The target was the PadR N-terminal domain-containing transcription regulator from Alphaproteobacteria, possibly a single domain of it: MTELEGAILTLLYVEGSMTAYGVRRAFLDSPSSFWSASAGAIYPALNRMERAELVVGEDATRGNRPARSLSLTESGKSAVLEWVKDVFTAIGPGFDPFRLRAPMWMQLNPEERGALKQELEAGVVRRINAIDAIDPGHPDAIRHALERIQQEARLEWIRKTL

The starting design was an 82-residue minibinder: MILSYEERYEKILEILKEKFGDDLNEDVDIKSSEFISYFTSSIKEEFGVEDVEEVKEVLKEGGFESIEDVAKSVTDILVSQD

The predicted pose of the binder on its target:
């Protein structure tokens, strides 16, 4: 599952069914230039996810005009639940992975959310400790310093919000 | 008269088949201005639509695996613009 596919499935899970145009519009309206620039990949991604039976389209109408609404299948719901709970990708170097996952994290039941909170905290702390162990002379030291601050911000958010 | 989603899909698929036959190929570049101009002109004539800018943008991005996928995506755009 790509980060784009996970973001689409999360959108459909949290917001409910919508047209493919609505999905593309949501990405175009993103404040992130990376995600708004990815809007061109929305239709091919939806086609793949429909073929994989993660998403289903059904005929709908608005007034007297035909429309087609997309919603998650049971397999799609299971796939997005697995994806948002994957700690490795959630704390990784992806493009704002917390922003993508947080809406669905807040919809988990209290037991599942509590377990995920503990796993995310442990993962972030391990990554901070790994950064602190890297040679300060490393060619990437400036990027490590930036990541450390980002991981500390993630840790604070996890502790206060989840 | 209002065409159904499936009726629009089939008409768009037939336009694609005229250029591609049964599937996408390297002989016709779907992302080219030449194809896009031909295709959007055909869409305007077939459906009486004026605004094809989103169709052009989506074709230029590419990434489609079949003419059926192209037809589905173009149909989704056209029905949503109404």
């Amino acid at each position: 599952m790509t980060e784009l596919e996970g973001a689409i499935l999360t959108l459909l899970y949290v917001e409910g069914s919508m047209t493919a145009y609505g999905v593309r519009r949501a990405f175009l309206d993103s404040p992130s230039s990376f995600w708004s620039a990815s809007a061109g990949a929305i239709y091919p991604a939806l086609n793949r996810m429909e073929r994989a039976e993660l998403v289903v389209g059904e005929d709908a109408t608005r007034g007297n005009r035909p429309a087609r609404s997309l919603s998650l299948t049971e397999s799609g719901k299971s796939a997005v639940l697995e994806w948002v709970k994957d700690v490795f990708t959630a704390i990784g170097p992806g493009f704002d992975p917390f922003r993508l996952r947080a809406p669905m994290w807040m919809q988990l039941n209290p037991e599942e959310r509590g377990a995920l909170k503990q796993e995310l905290e442990a993962g972030v702390v391990r990554r901070i400790n790994a950064i602190d162990a890297i040679d300060p002379g490393h060619p990437d030291a400036i990027r490590h310093a930036l990541e450390r601050i980002q991981q500390e911000a993630r840790l604070e958010w996890i502790r206060k919000t989840l | 008269m209002i065409l159904s989603y499936e009726e629009r899909y089939e008409k768009i698929l037939e336009i694609l088949k005229e250029k591609f036959g049964d599937d996408l190929n390297e002989d016709v570049d779907i992302k080219s201005s030449e194809f896009i101009s031909y295709f959007t002109s055909s869409i305007k004539e077939e459906f009486g639509v004026e605004d094809v800018e989103e169709v052009k943008e989506v074709l230029k991005e590419g990434g489609f695996e079949s003419i059926e996928d192209v037809a589905k995506s173009v149909t989704d755009i056209l029905v949503s613009q109404d």

The site was largely helical and rich in arginine. The target's helices contributed Ala20, Tyr21, Gly40, Tyr43, Pro44, Asn47 and Glu50, along with Arg24, Arg25, Arg48 and Arg51. Beside them lay Thr19 and a region of strand and loop running from Arg62 to Arg68. The binder faced this surface mainly with its third and fourth helices, the loop between them and its chain ends. All structures and outcomes described here were computed, and none rests on a binding measurement.

The first trial, Phe64Tyr, was computed to be unfavorable. In the loop between helices 3 and 4, the binder's Phe64 had packed against the target's Tyr43 and Pro44. The variant could not be placed reliably, so its contacts were unknown. Tyrosine adds only a hydroxyl, which may have lacked room or a hydrogen-bonding partner there.

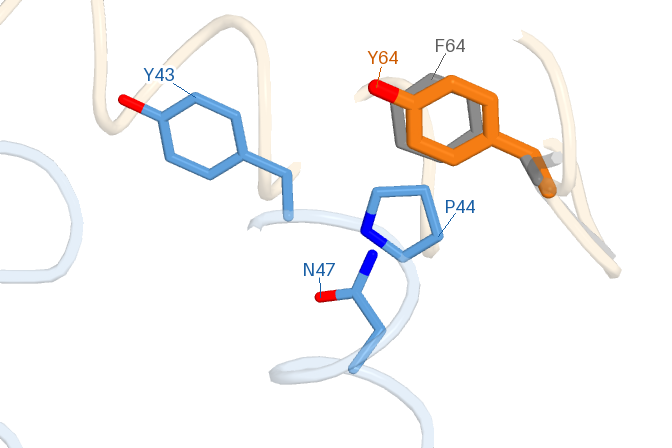
Phe64Tyr beside target Tyr43, Pro44 and Asn47, with the old side chain in gray, the new one in orange and target residues in blue. Only one of the repeated predictions is pictured each time, with dashes for its possible hydrogen bonds; the discussion ignores those that don't recur across predictions.

With Asp76Gln in trial 2, the modelled interface deteriorated sharply. Asp76, on the binder's helix 4, had rested against target Ala20 and formed a salt bridge with Arg68, whereas the glutamine variant had no dependable pose. The edit both removed a charge and lengthened the side chain, and either could have been responsible.

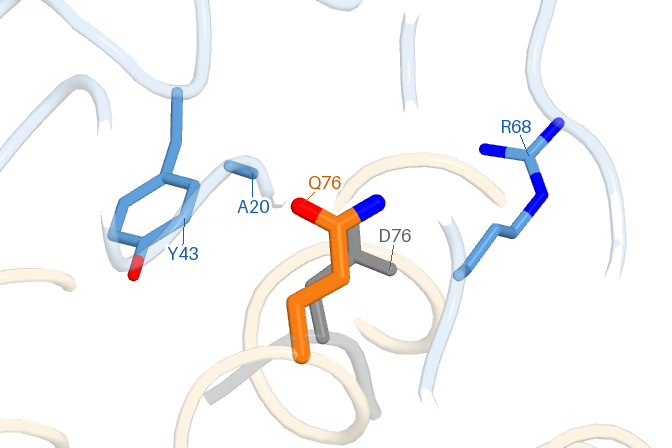
Asp76Gln with target Ala20, Tyr43 and Arg68.

Trial 3, Asp76Asn, was likewise expected to hurt greatly. Asparagine is nearly the size of aspartate, yet again the position of the binder was uncertain. Length alone therefore seemed a poor explanation, and the two trials together suggested that this spot needed the carboxylate, for its charge or its ability to accept hydrogen bonds.

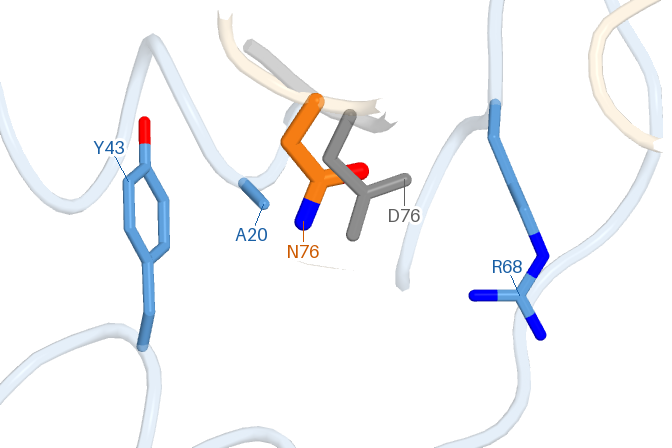
Asp76Asn with target Ala20, Tyr43 and Arg68.

Tyr5Trp, in trial 4, improved the modelled interface and gave a new running best. The old and new rings on the binder's helix 1 both lay against target Arg68. No new partner appeared, but the broader indole plausibly covered more of the arginine, whose flat, charged end sits well against an aromatic face.

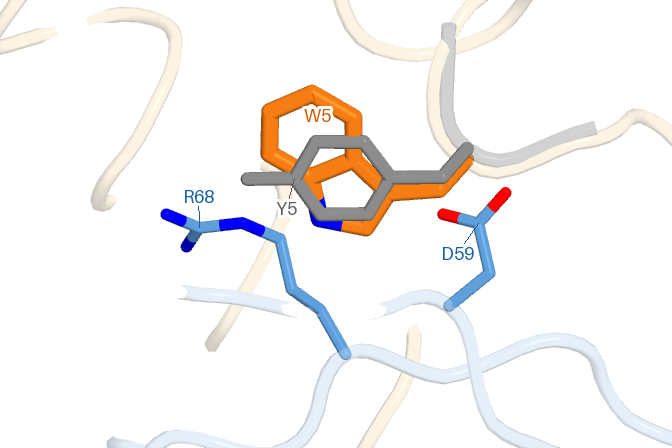
Tyr5Trp with target Asp59 and Arg68.

In trial 5, Ile2Val made no appreciable difference to the prediction. Near the binder's N-terminus, valine packed on target Pro66 as isoleucine had, so the extra carbon appeared dispensable. The binder's Asp82 also stopped packing against target Arg65, without evident cost. The edit was not kept.

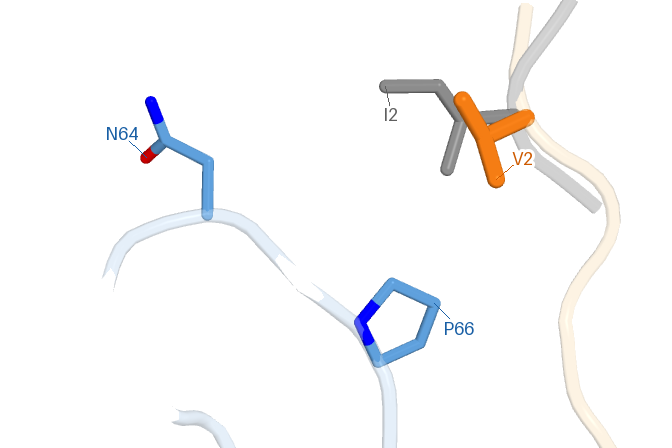
Ile2Val with target Asn64 and Pro66.

Trial 6 introduced Asp82Gln, which was computed to be roughly neutral. The binder's last residue had packed on target Arg65 and hydrogen-bonded to it through its own backbone, while glutamine only grazed it. Elsewhere, binder Glu61 gained a salt bridge to target Arg24. The changes may have offset each other, or the terminal contact may have mattered little. Aspartate stayed.

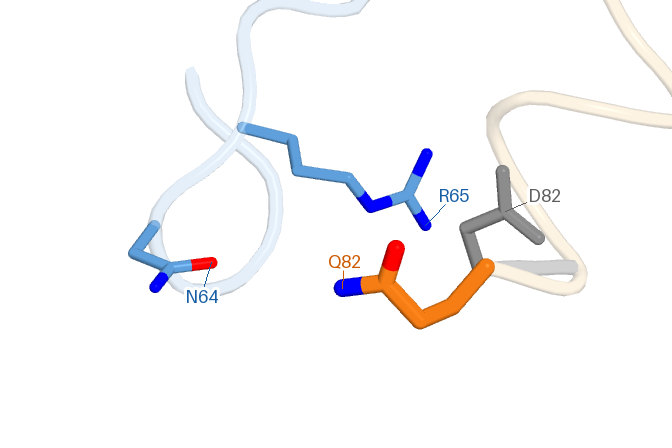
Asp82Gln with target Asn64 and Arg65.

Ile77Trp, the edit in trial 7, was computed to be strongly unfavorable. Ile77 on helix 4 had been among the binder residues gathered around target Tyr43, and with tryptophan no convincing complex emerged. The large, rigid ring probably did not fit a space already shared with neighboring side chains.

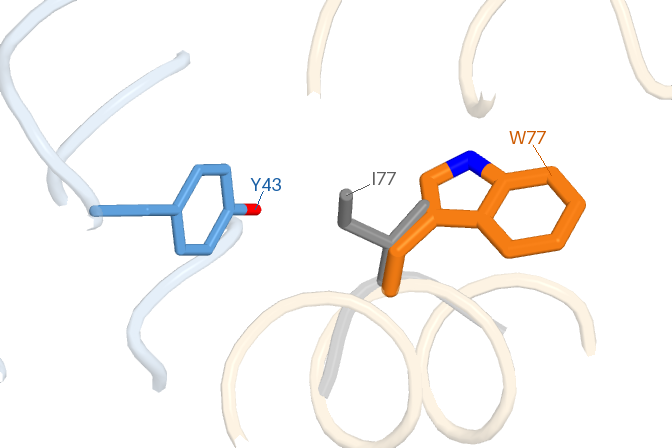
Ile77Trp, laid onto the earlier design's pose, with target Tyr43.

Trial 8 tested Ile2His and left the modelled interface about as good as before. Histidine gave up the packing on target Pro66 and merely brushed Asn64 and Arg65. As with valine, the result suggested that binder position 2 contributed little, and the running best kept isoleucine.

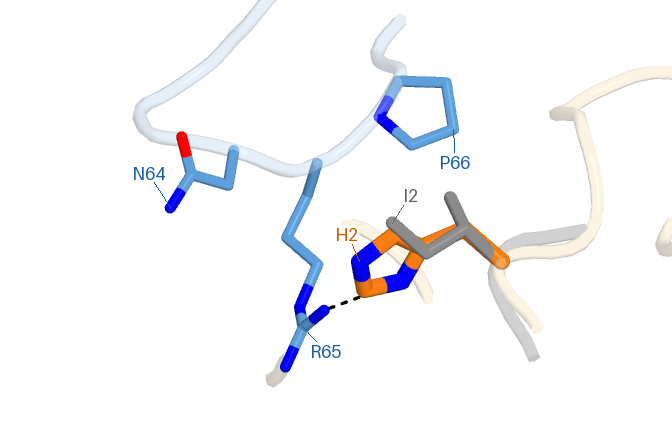
Ile2His with target Asn64, Arg65 and Pro66.

Trial 9 combined Val58Glu and Glu61Thr, and the modelled interface deteriorated severely. On the binder's helix 3, Val58 had touched target Tyr43 and Glu61 had lain over Gly40. The variant yielded no trustworthy pose. Burying a charge in place of valine could have been costly, as could shortening residue 61, but the two effects could not be separated.

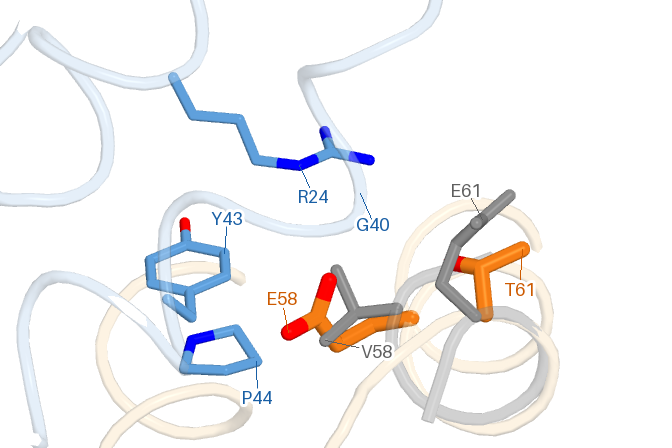
Val58Glu and Glu61Thr with target Arg24, Gly40, Tyr43 and Pro44.

Ser80Thr, in trial 10, was expected neither to help nor to hurt. At the end of the binder's helix 4, serine had packed on target Tyr21. Threonine also reached Thr19 and Arg62, and its backbone hydrogen-bonded to Arg62. The contacts did not explain why this brought no gain, and the edit was set aside.

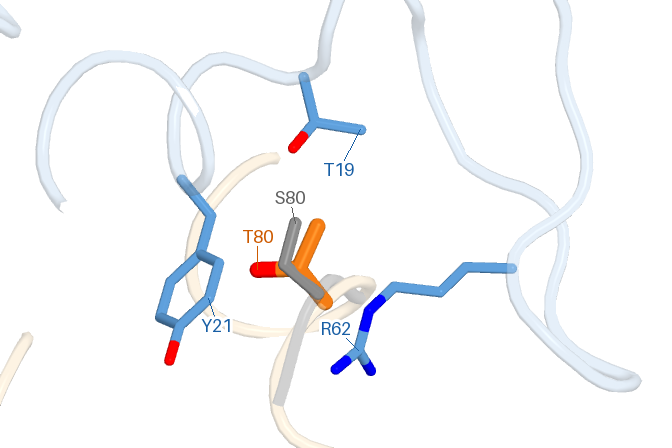
Ser80Thr with target Thr19, Tyr21 and Arg62.

The prediction was essentially unchanged by Leu3Asn in trial 11. Both side chains, in the binder's N-terminal loop, made only glancing contact with target Pro66, which probably explained the tolerance for a polar replacement. Binder Glu54 lost its packing against target Arg24 without apparent penalty. Leucine was retained.

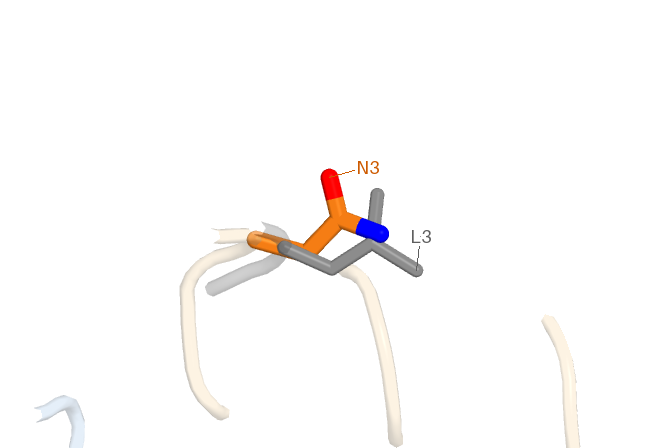
Leu3Asn, with no target residue close enough to be drawn.

Trial 12, Ser80His, was computed to be favorable and became the running best. Where serine had packed only on target Tyr21, histidine packed on Thr19, Tyr21 and Arg62 and hydrogen-bonded to Thr19. Threonine had touched the same residues to no benefit, so the ring's shape or its bond to Thr19 may have made the difference.

The surrounding contacts shifted too. Binder Trp5 reached target Ala67, Glu61 paired with Arg24, and Asp76 exchanged its Arg68 salt bridge for a hydrogen bond to the backbone of Tyr21. Binder Glu54 and Phe64 lost their packing on Arg24 and Pro44, respectively. The gain could have reflected this whole adjustment.

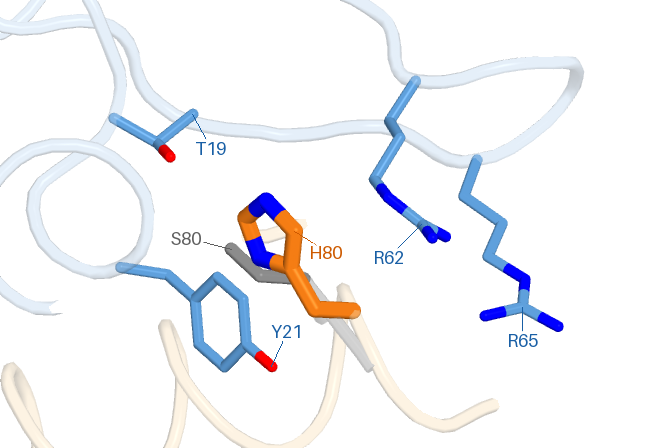
Ser80His with target Thr19, Tyr21, Arg62 and Arg65.

In trial 13, Glu54Ala proved about neutral in the computation. The glutamate on helix 3 had packed on target Tyr21 and formed a salt bridge with Arg24, while alanine made no lasting contact. Binder Glu57 and Glu61 may have sufficed for that arginine, and new packing between binder Val79 and target Arg62 may have compensated. Glu54 remained.

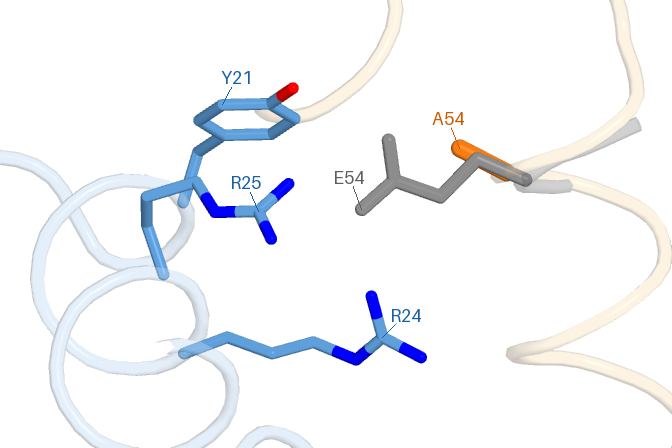
Glu54Ala with target Tyr21, Arg24 and Arg25.

Ser66Val and Asp76Ser, made together in trial 14, were expected to hurt badly. The binder's loop residue Ser66 had scarcely reached target Arg51. Asp76, by contrast, had packed against Ala20, Tyr21 and Tyr43, with hydrogen bonds to Tyr43 and the Tyr21 backbone. The variant had no reliable placement. Losing the carboxylate would fit the earlier results at position 76, although an effect of Ser66Val could not be excluded.

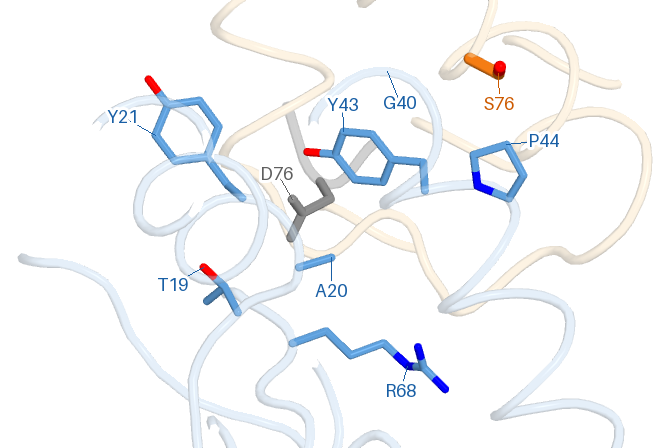
Asp76Ser, laid onto the earlier design's pose, with nearby target residues including Ala20, Tyr21, Tyr43 and Arg68.

The modelled interface improved in trial 15 with Ser37Asn and Gln81Val, and both were carried forward. Position 37, on the binder's helix 2, had no steady contact with the target before or after. In the tail, Gln81 had only skimmed target Arg65, whereas Val81 hydrogen-bonded to it through its own backbone, and binder Val79 came to pack on Arg62. Valine favors extended conformations and may have helped align the tail, but neither edit was tested alone.

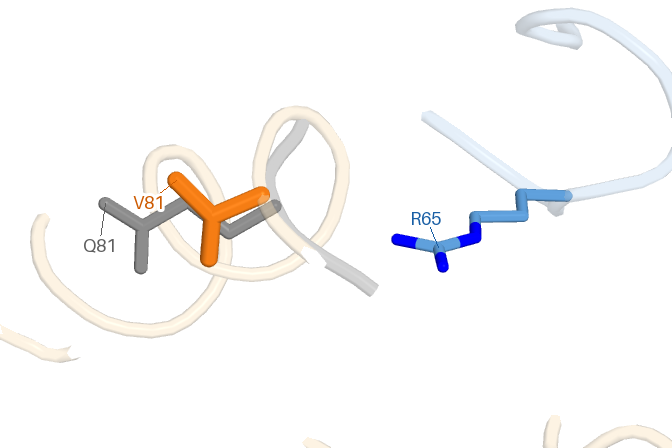
Gln81Val with target Arg65.

Trial 16, Asp82Asn, had little computed effect and was not adopted. The binder's terminal aspartate had by then formed a salt bridge with target Arg65, and asparagine made a backbone hydrogen bond instead. As with glutamine earlier, the side-chain charge here seemed optional.

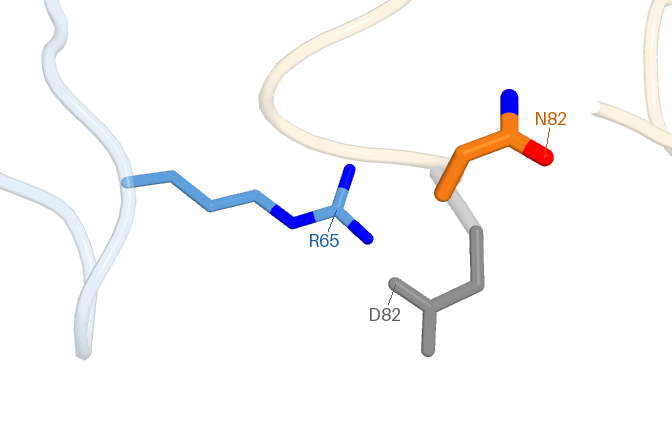
Asp82Asn with target Arg65.

Glu65Ser was computed to be unfavorable in trial 17. From the loop before helix 4, the binder's Glu65 had packed along target Arg48 and paired with Arg51. Serine, short and uncharged, hardly reached Arg51. Binder Glu54 also lost a hydrogen bond to target Tyr21, and Asp76 lost its hold on Tyr43, suggesting that the glutamate helped seat the wider interface.

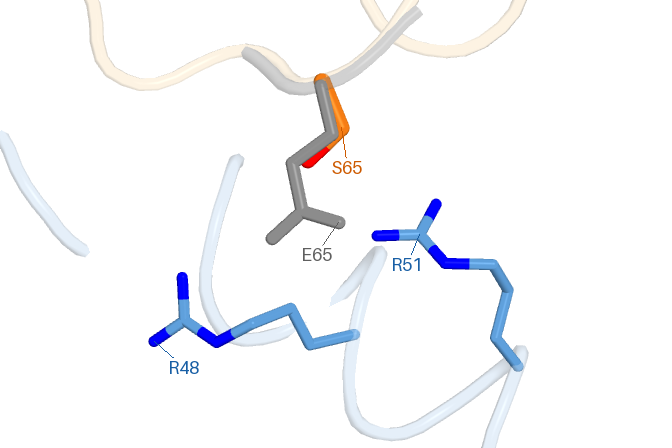
Glu65Ser with target Arg48 and Arg51.

Trial 18 paired Glu65Lys with Val81Ala, and the modelled interface deteriorated greatly. The binder's Glu65 had engaged target Arg48 and Arg51, and the Val81 backbone had bonded to Arg65, but the variant's pose was too uncertain to interpret. A lysine facing arginines would be expected to repel them, consistent with the need for an acid suggested by Glu65Ser. Val81Ala might also have contributed.

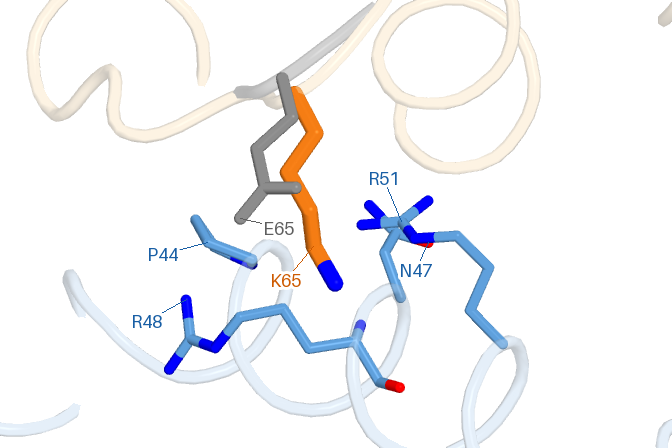
Glu65Lys, laid onto the earlier design's pose, with target Pro44, Asn47, Arg48 and Arg51.

The best design overall was that of trial 15, carrying Tyr5Trp, Ser37Asn, Ser80His and Gln81Val. Its interface was confidently modelled and computed to be far more favorable than the starting one.

Its sequence was: MILSWEERYEKILEILKEKFGDDLNEDVDIKSSEFINYFTSSIKEEFGVEDVEEVKEVLKEGGFESIEDVAKSVTDILVHVD

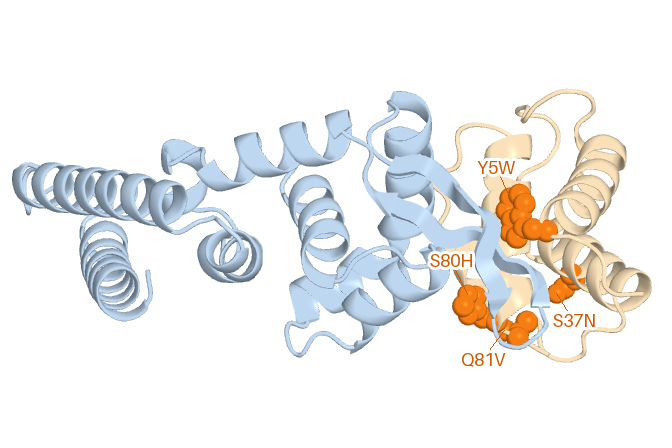
The final complex, with the target in pale blue, the binder in pale orange and side chains that differ from the start as orange spheres.

For this target, the predictions favored a compact nonpolar patch around its Tyr43, supplied by binder Val58, Phe64 and Ile77, together with well-placed acids. The clearest were binder Asp76, near target Ala20, Tyr21 and Tyr43, and Glu65, facing Arg48 and Arg51. At the edges they favored rings: tryptophan at binder position 5 against target Arg68, and histidine at 80 among Thr19, Tyr21 and Arg62. The preferred tail offered backbone hydrogen bonds to target Arg65, while binder positions 2, 3, 54 and 82 tolerated the replacements tried. The predictions argued against removing the acid at binder position 65 or 76, adding a hydroxyl to Phe64, placing a bulky ring at 77, or combining a charge at 58 with a shorter side chain at 61.